# Reading a Minibinder's Interface with the Rho-Binding Antiterminator

## How the starting design sits

The target is a Rho-binding antiterminator from Bacteroidota, possibly one domain of a longer protein. Proteins of this family bind the transcription termination factor Rho and hinder its activity.

Target: MKREPYHPISCDFHSELELLAMRGTACEIVYLDEKDQTRTITDQIADLYTRRKEEFLLLRNGLTIRLDRLVSVNGMALKNYC

The binder is a 72-residue minibinder made of helices.

Starting binder: GLTAEERRFLAMGRYVAQDNPRLRRFVDEFAALSAEERRRRGAARAERALERLMRFDPRARERYRAFIARHQ

Computed backbone of the complex, before any changes:
Amino acid sequence: MKREPYHPISCDFHSELELLAMRGTACEIVYLDEKDQTRTITDQIADLYTRRKEEFLLLRNGLTIRLDRLVSVNGMALKNYC
Amino acid sequence: GLTAEERRFLAMGRYVAQDNPRLRRFVDEFAALSAEERRRRGAARAERALERLMRFDPRARERYRAFIARHQ
Repeated sequence: MKREPYHPISCDFHSELELLAMRGTACEIVYLDEKDQTRTITDQIADLYTRRKEEFLLLRNGLTIRLDRLVSVNGMALKNYC
Repeated sequence: GLTAEERRFLAMGRYVAQDNPRLRRFVDEFAALSAEERRRRGAARAERALERLMRFDPRARERYRAFIARHQ
């Protein structure tokens, strides 16, 4: 279906995600799904990766989330990072 | 107990991150893990994560390339 252009997230927020992934602790992740519906899941971040100049979060349950679709992680809202 | 792979990652990471607190924080957090946690996370995975973080800092990327070239 239609995809929004990818807009890179802030380097500070990306760095926090990498630290969470390294620690392996479960995170509360709020994101927008492909229908623009807000979803919440608690899981460990398994990895981060880049594909075709877009960045993704991989959760241990297998879900992938494009980083610019994240709303907050552990209550840290992406909009508060520049 | 550090493995050879972990010592290499830390040496590379400290050199690469010398002027970037964000990168240094990541490297220091890896160093602070227990031996079991470092083995589970893996130095190779940590290097890939650091490489992703370097994209925000051209000097760090340049240092990484120099480190790789010197230690081939």

Every structure and every binding outcome here comes from a structure prediction model; none is measured in an assay.

In the modelled complex, binder helix 2 lies against the target's helices. R22 pairs with target D12 and touches C11 and S15. R25 pairs with target E16 and rests on L19, though target R23, also positive, is close by. F26 covers target E18, L19 and M22, E29 pairs with target R23, and F30 touches M22. From helix 3, R41 also meets M22. In helix 4, R52 bridges target E18 and D47 and hydrogen-bonds to the backbone of L48, while L53 sits on H14, S15 and E18. In the loop that follows, R55 pairs with target E55 and F56 touches C11.

Each round tries one or more swaps on the template, the best design so far. Swaps join the template only if predicted binding improves.

## Helix 2 and helix 4 against the target's helices

Compared with the template, does the version with F26L, E29G and F56L have improved predicted binding?

No, predicted binding declines, and by a large margin. In the template, F26 covers target E18, L19 and M22, E29 pairs with target R23, and F56 touches C11. The model finds no reliable placement for the new version, so its contacts can't be read. A likely reason is the loss of two aromatic rings and a negative charge at once, but the round can't say which swap matters most. The template stays as it is.

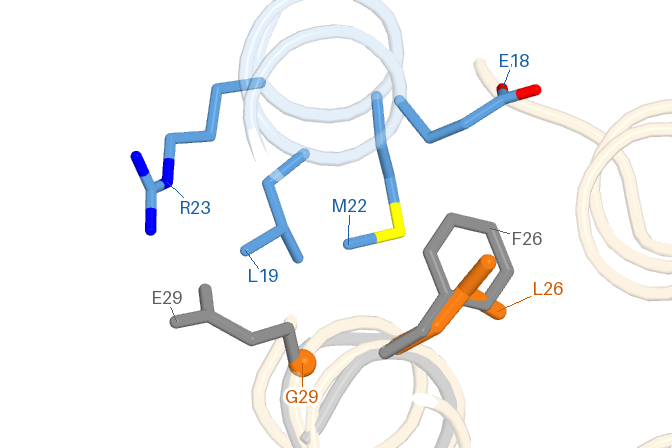
Close-up of F26L and E29G laid onto the earlier design's pose, with the old side chains gray, the new ones orange and target residues E18, L19, M22 and R23 blue. Only one of the repeated predictions is pictured each time, with dashes for its possible hydrogen bonds; the text goes by what most predictions agree on, which may be fewer bonds.

Choose one label for R22H, F26L and R52E together: beneficial, detrimental or neutral.

Detrimental, and strongly so in the prediction. R22 pairs with target D12, and R52 with target E18 and D47. R52E puts a negative charge where the target is already negative, which probably hurts, but the three swaps can't be separated and the new pose is unreliable. The template is unchanged.

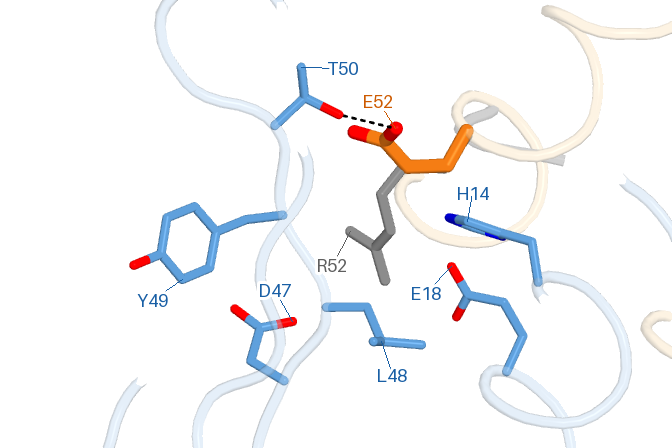
Close-up of R52E near target residues H14, E18, D47, L48, Y49 and T50.

How does R25T look for binding?

Poor: predicted binding deteriorates plainly. R25, in helix 2, pairs with target E16 and rests on L19. Threonine is short and uncharged, so it presumably can't replace that pairing. The model gives no dependable pose to check this against. R25 stays in the template.

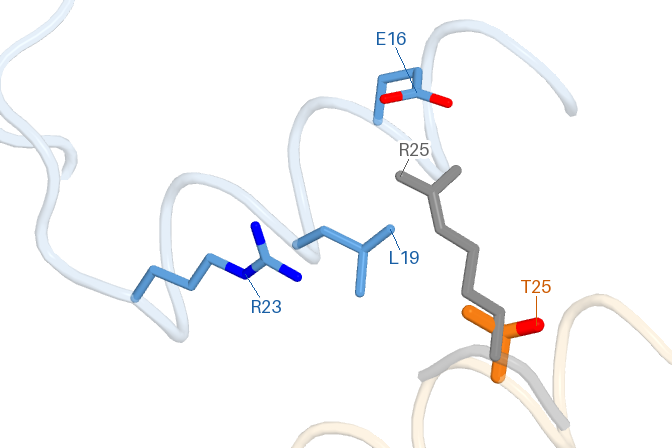
Close-up of R25T near target residues E16, L19 and R23.

If R52H were the only difference from the template, would predicted binding remain the same?

No, it would decrease, by a clear step. Here R52 is tested alone. Its arginine pairs with target E18 and D47 and also reaches the backbone of L48. Histidine is smaller and mostly uncharged at neutral pH, so it probably serves these acids less well, though its own contacts aren't confidently modelled. The template keeps R52.

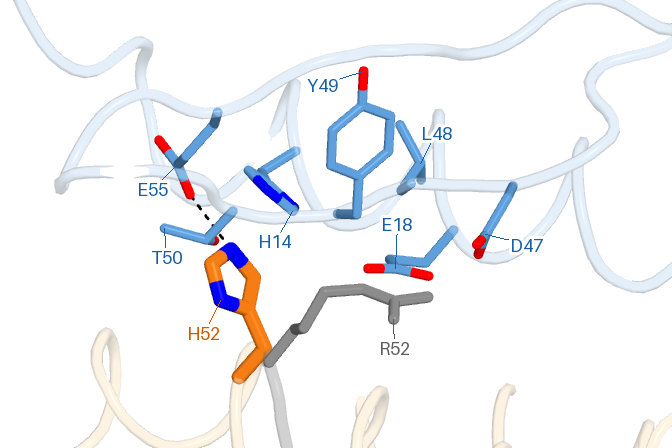
Close-up of R52H near target residues H14, E18, D47, L48, Y49, T50 and E55.

Does the version with R22Q, E29D and R55L improve on the template's predicted binding?

No, predicted binding declines sharply. All three template residues make salt bridges: R22 with target D12, E29 with target R23, and R55 with target E55. Two of the swaps remove a positive charge and the third shortens an acid, so weaker charge pairing is a fair guess. Without a trustworthy pose, the blame can't be shared out. None of the three is carried forward.

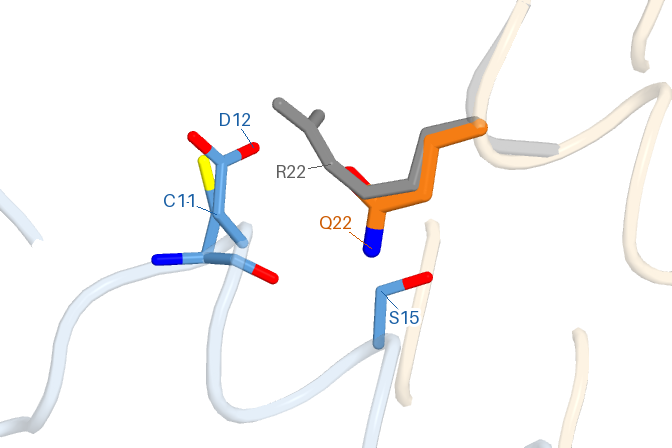
Close-up of R22Q laid onto the earlier design's pose, near target residues C11, D12 and S15.

Which label suits R22E: beneficial, detrimental or neutral?

Detrimental, with a large predicted loss. This round isolates position 22. The template's arginine pairs with target D12; glutamate brings a negative charge to the same acid, and repulsion is the likely cause. The model no longer places the binder confidently. R22 remains.

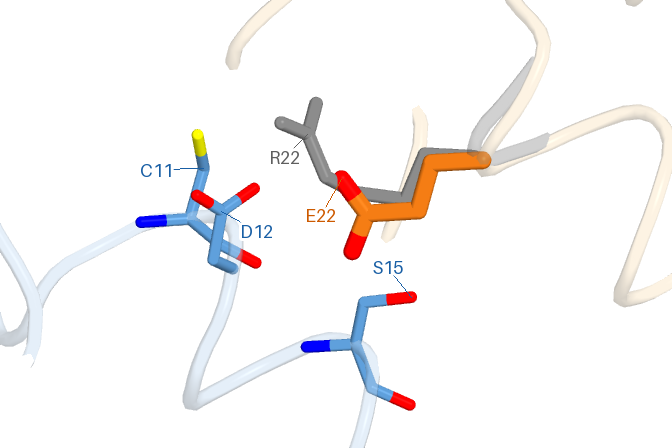
Close-up of R22E laid onto the earlier design's pose, near target residues C11, D12 and S15.

## The strand face, helix 3 and the end loop

How does R45Q look for binding?

Promising: predicted binding improves. R45, in helix 4, only brushes target A46 and D47. Glutamine settles there, hydrogen-bonding to the backbone of A46 and to D47, and touching D47 as well. Its polar, uncharged side chain seems able to use this spot. The template now carries Q45.

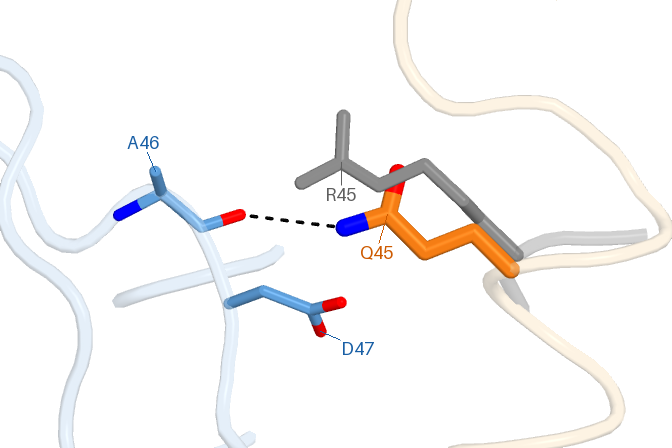
Close-up of R45Q near target residues A46 and D47.

If R41E were the only difference from the template, would predicted binding remain the same?

No, it would decrease, and by a lot. R41, in helix 3, touches only target M22, and the new pose is unreliable. The swap reverses the charge, but that single contact with an uncharged residue doesn't explain so large a fall. R41 stays for now.

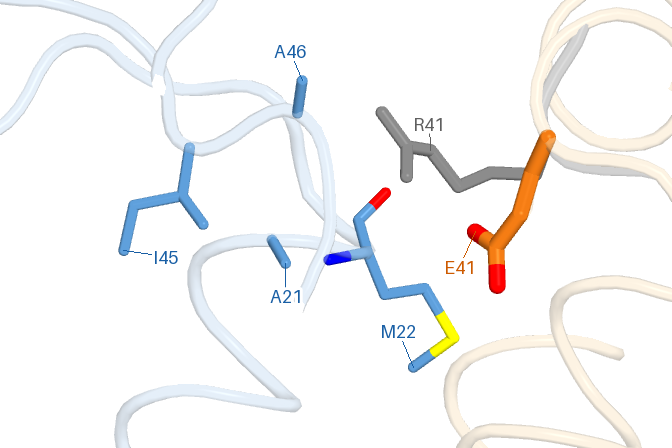
Close-up of R41E laid onto the earlier design's pose, near target residues A21, M22, I45 and A46.

Does R55N give better predicted binding than the template?

No, predicted binding is on a par. R55, in the loop after helix 4, pairs with target E55, whereas N55 has no lasting contact with the target. That suggests this salt bridge adds little to the prediction in this template. With nothing gained, R55 is kept.

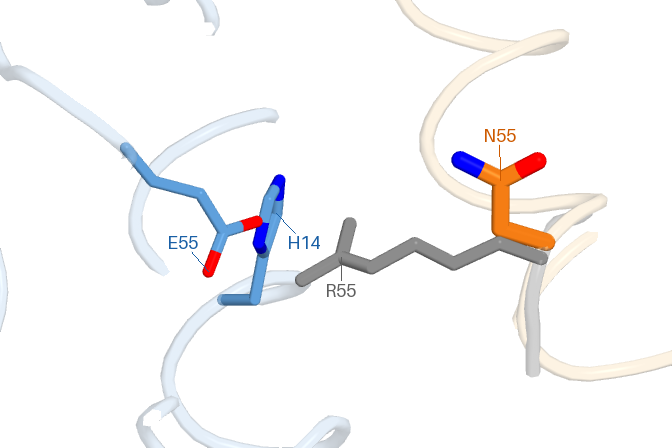
Close-up of R55N near target residues H14 and E55.

Are A11E, R41Y and Q45R, taken together, beneficial, detrimental or neutral?

Beneficial: predicted binding improves. Y41 still touches target M22, now with an aromatic ring, which may suit that greasy side chain. R45 holds the backbone of A46 but gives up the contacts Q45 made with D47. E11, in helix 1, touches nothing on the target, as A11 did. Elsewhere, F26 loses L19 and R52 loses its pairing with D47, so the contact tally doesn't explain the gain, and no single swap can claim it. All three enter the template, returning position 45 to its original arginine.

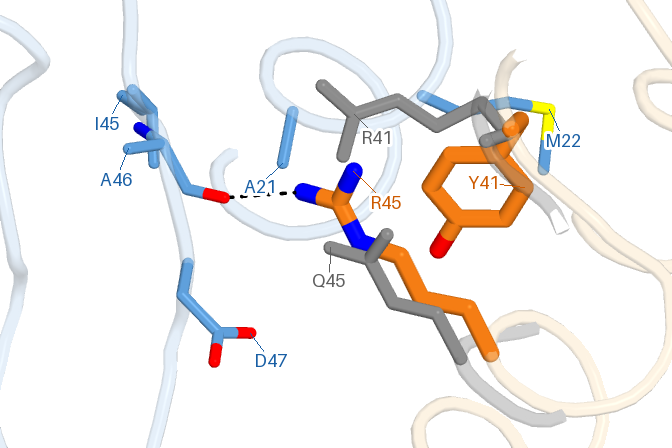
Close-up of R41Y and Q45R near target residues A21, M22, I45, A46 and D47.

## Around C11, H14 and M22

How does the combination of R22H, Y41L and F56K look for binding?

Poor; predicted binding deteriorates badly. The template's R22 pairs with target D12 and touches C11 and S15, Y41 meets M22, and F56 touches C11 and H14. Two aromatic rings and a dependable positive charge go together, which may be too much to lose, but with no reliable pose the swaps can't be told apart. The template holds.

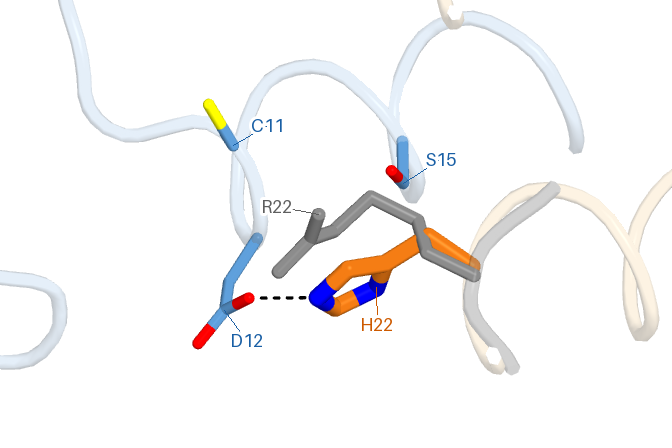
Close-up of R22H near target residues C11, D12 and S15.

If R22H, R55I and F56K were the only differences from the template, would predicted binding remain the same?

No, it would decrease, clearly though not drastically. This time the new contacts can be read. H22 hydrogen-bonds to target D12 but leaves C11 and S15. I55 loses the pairing with target E55, and K56 keeps C11 but not H14. The smaller set of contacts fits the decline, without showing which swap weighs most. None is kept.

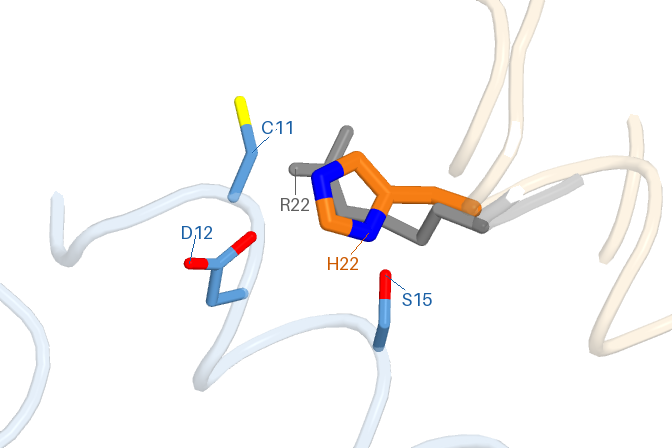
Close-up of R22H near target residues C11, D12 and S15, from the round that also has R55I and F56K.

Does E51L improve predicted binding over the template?

Yes, predicted binding improves. Position 51, in helix 4, touches no target residue before or after. Nearby, however, R55 gains contact with target H14 and F56 with P8. The effect may therefore be indirect, though the contacts can't show how. L51 joins the template.

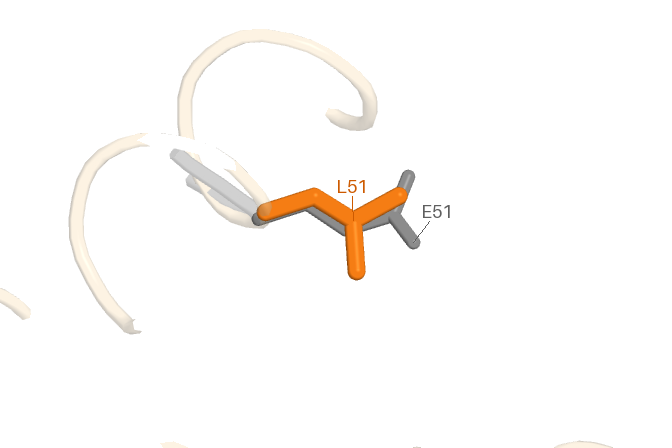
Close-up of E51L, with no target residue close enough to be drawn.

Choose a label for Y41L: beneficial, detrimental or neutral.

Detrimental, with a large predicted loss. Y41 rests on target A21 and M22; L41 keeps M22 only, and F56 loses P8. Leucine is greasy too, so the smaller, non-aromatic side chain is the likely weakness. Y41 stays.

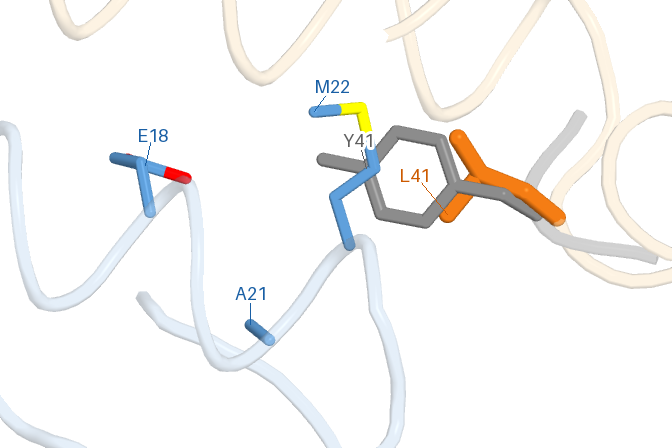
Close-up of Y41L near target residues E18, A21 and M22.

How does F56W look for binding?

Poor: predicted binding deteriorates plainly. F56 touches target P8 and C11. W56 keeps C11 and gains H14 but loses P8, and R55 lets go of H14. Both side chains are aromatic, so tryptophan's extra bulk may be what fits less well. The template keeps F56.

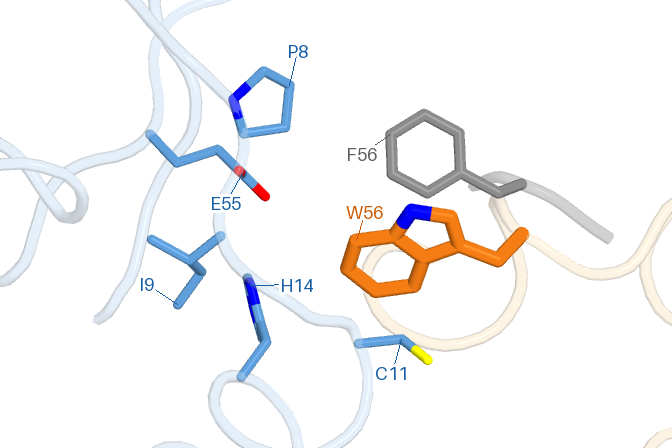
Close-up of F56W near target residues P8, I9, C11, H14 and E55.

## Helix 2 and its neighbours

If R22Q, R25F and R55K were the only differences from the template, would predicted binding remain the same?

No, it would decrease substantially. Q22 still hydrogen-bonds to the backbone of target C11 and to D12, but has no charge to pair with that acid. F25 keeps L19 and loses the salt bridge with E16. K55 keeps its pairing with target E55 and loses H14. Two lost salt bridges are a plausible cause, though the swaps aren't separated. The template is unchanged.

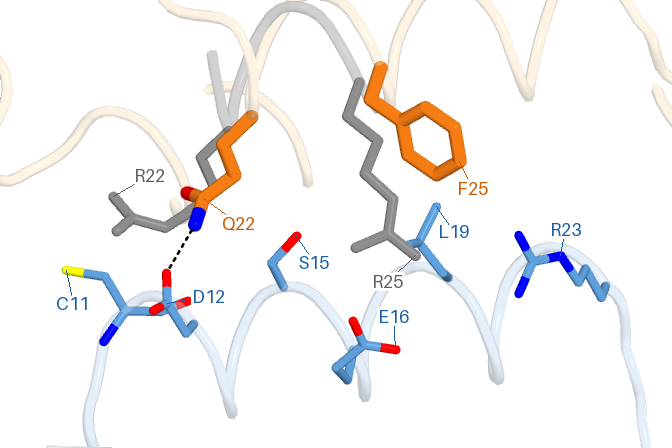
Close-up of R22Q and R25F near target residues C11, D12, S15, E16, L19 and R23.

Does the version with F26L, L33Y and R45Y have better predicted binding than the template?

No, predicted binding declines by a wide margin. F26 covers target E18 and M22, L33 touches M22 from the loop after helix 2, and R45 reaches the backbone of A46. The model can't place the new version reliably, so the contacts neither explain the fall nor single out a swap. All three template residues remain.

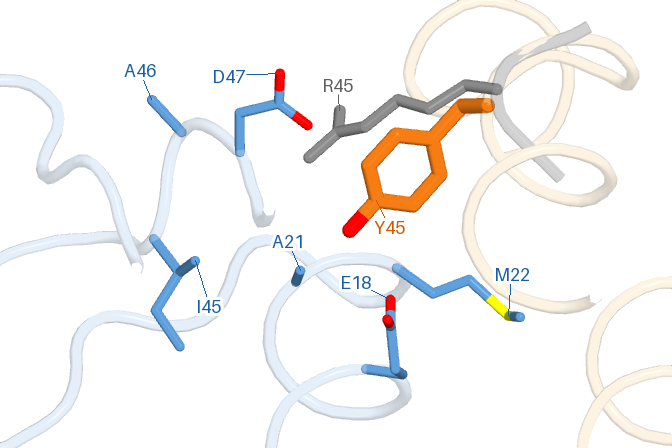
Close-up of R45Y laid onto the earlier design's pose, near target residues E18, A21, M22, I45, A46 and D47.

Is F30L beneficial, detrimental or neutral?

Detrimental: predicted binding falls clearly. L30 still touches target M22. R22 even gains contact with D12, and R48 a salt bridge with D47, while F56 loses P8. These gains don't make up the difference, perhaps because leucine lacks phenylalanine's aromatic ring. F30 stays.

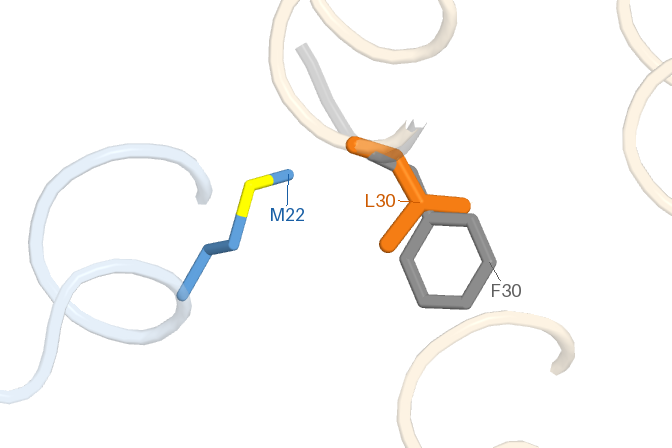
Close-up of F30L near target residue M22.

## What this target wants from a binder

The best design overall is the template that E51L completes. It differs from the start by A11E, R41Y and E51L, and its predicted binding is far stronger.

Final binder: GLTAEERRFLEMGRYVAQDNPRLRRFVDEFAALSAEERRRYGAARAERALLRLMRFDPRARERYRAFIARHQ

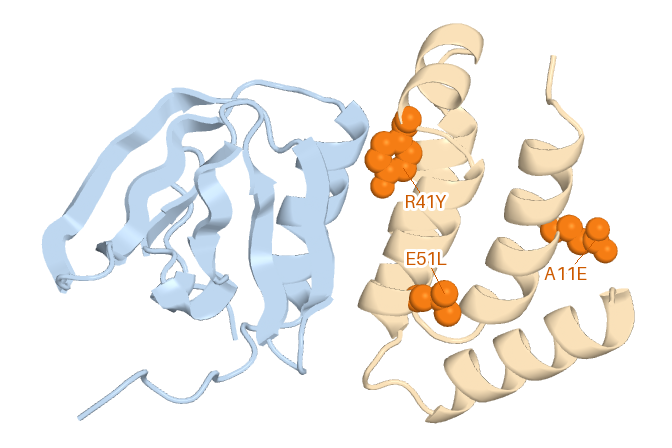
The whole final complex, with the target pale blue, the binder pale orange and the side chains that differ from the start shown as orange spheres.

The predictions favor positive side chains facing the target's acids. Arginine at 22, near target D12, is the clearest case: glutamate alone is strongly unfavorable, and histidine and glutamine appear only in combinations that lose. Arginine at 25, near target E16, and at 52, near E18, are also worth keeping, since R25T and R52H each fail alone. Avoid placing acids at 22 or 41; R52E also looks risky, though it is tested only in company.

Around target M22, the predictions favor aromatic rings at 30 and 41, where leucine does worse even though it still touches M22. F26 probably belongs with them, but its swaps always come with others. The same doubt covers E29, whose acid pairs with target R23.

At 56, near target P8 and C11, phenylalanine is preferred to the bulkier tryptophan; leucine and lysine there are tested only in losing combinations. Position 55 looks more forgiving, as asparagine matches arginine in an earlier template. Position 45 accepts glutamine or arginine, both able to reach the backbone of A46, while tyrosine is untested on its own.

Finally, E51L shows that a residue touching nothing on the target can still shift the prediction, so contacts alone are an incomplete guide.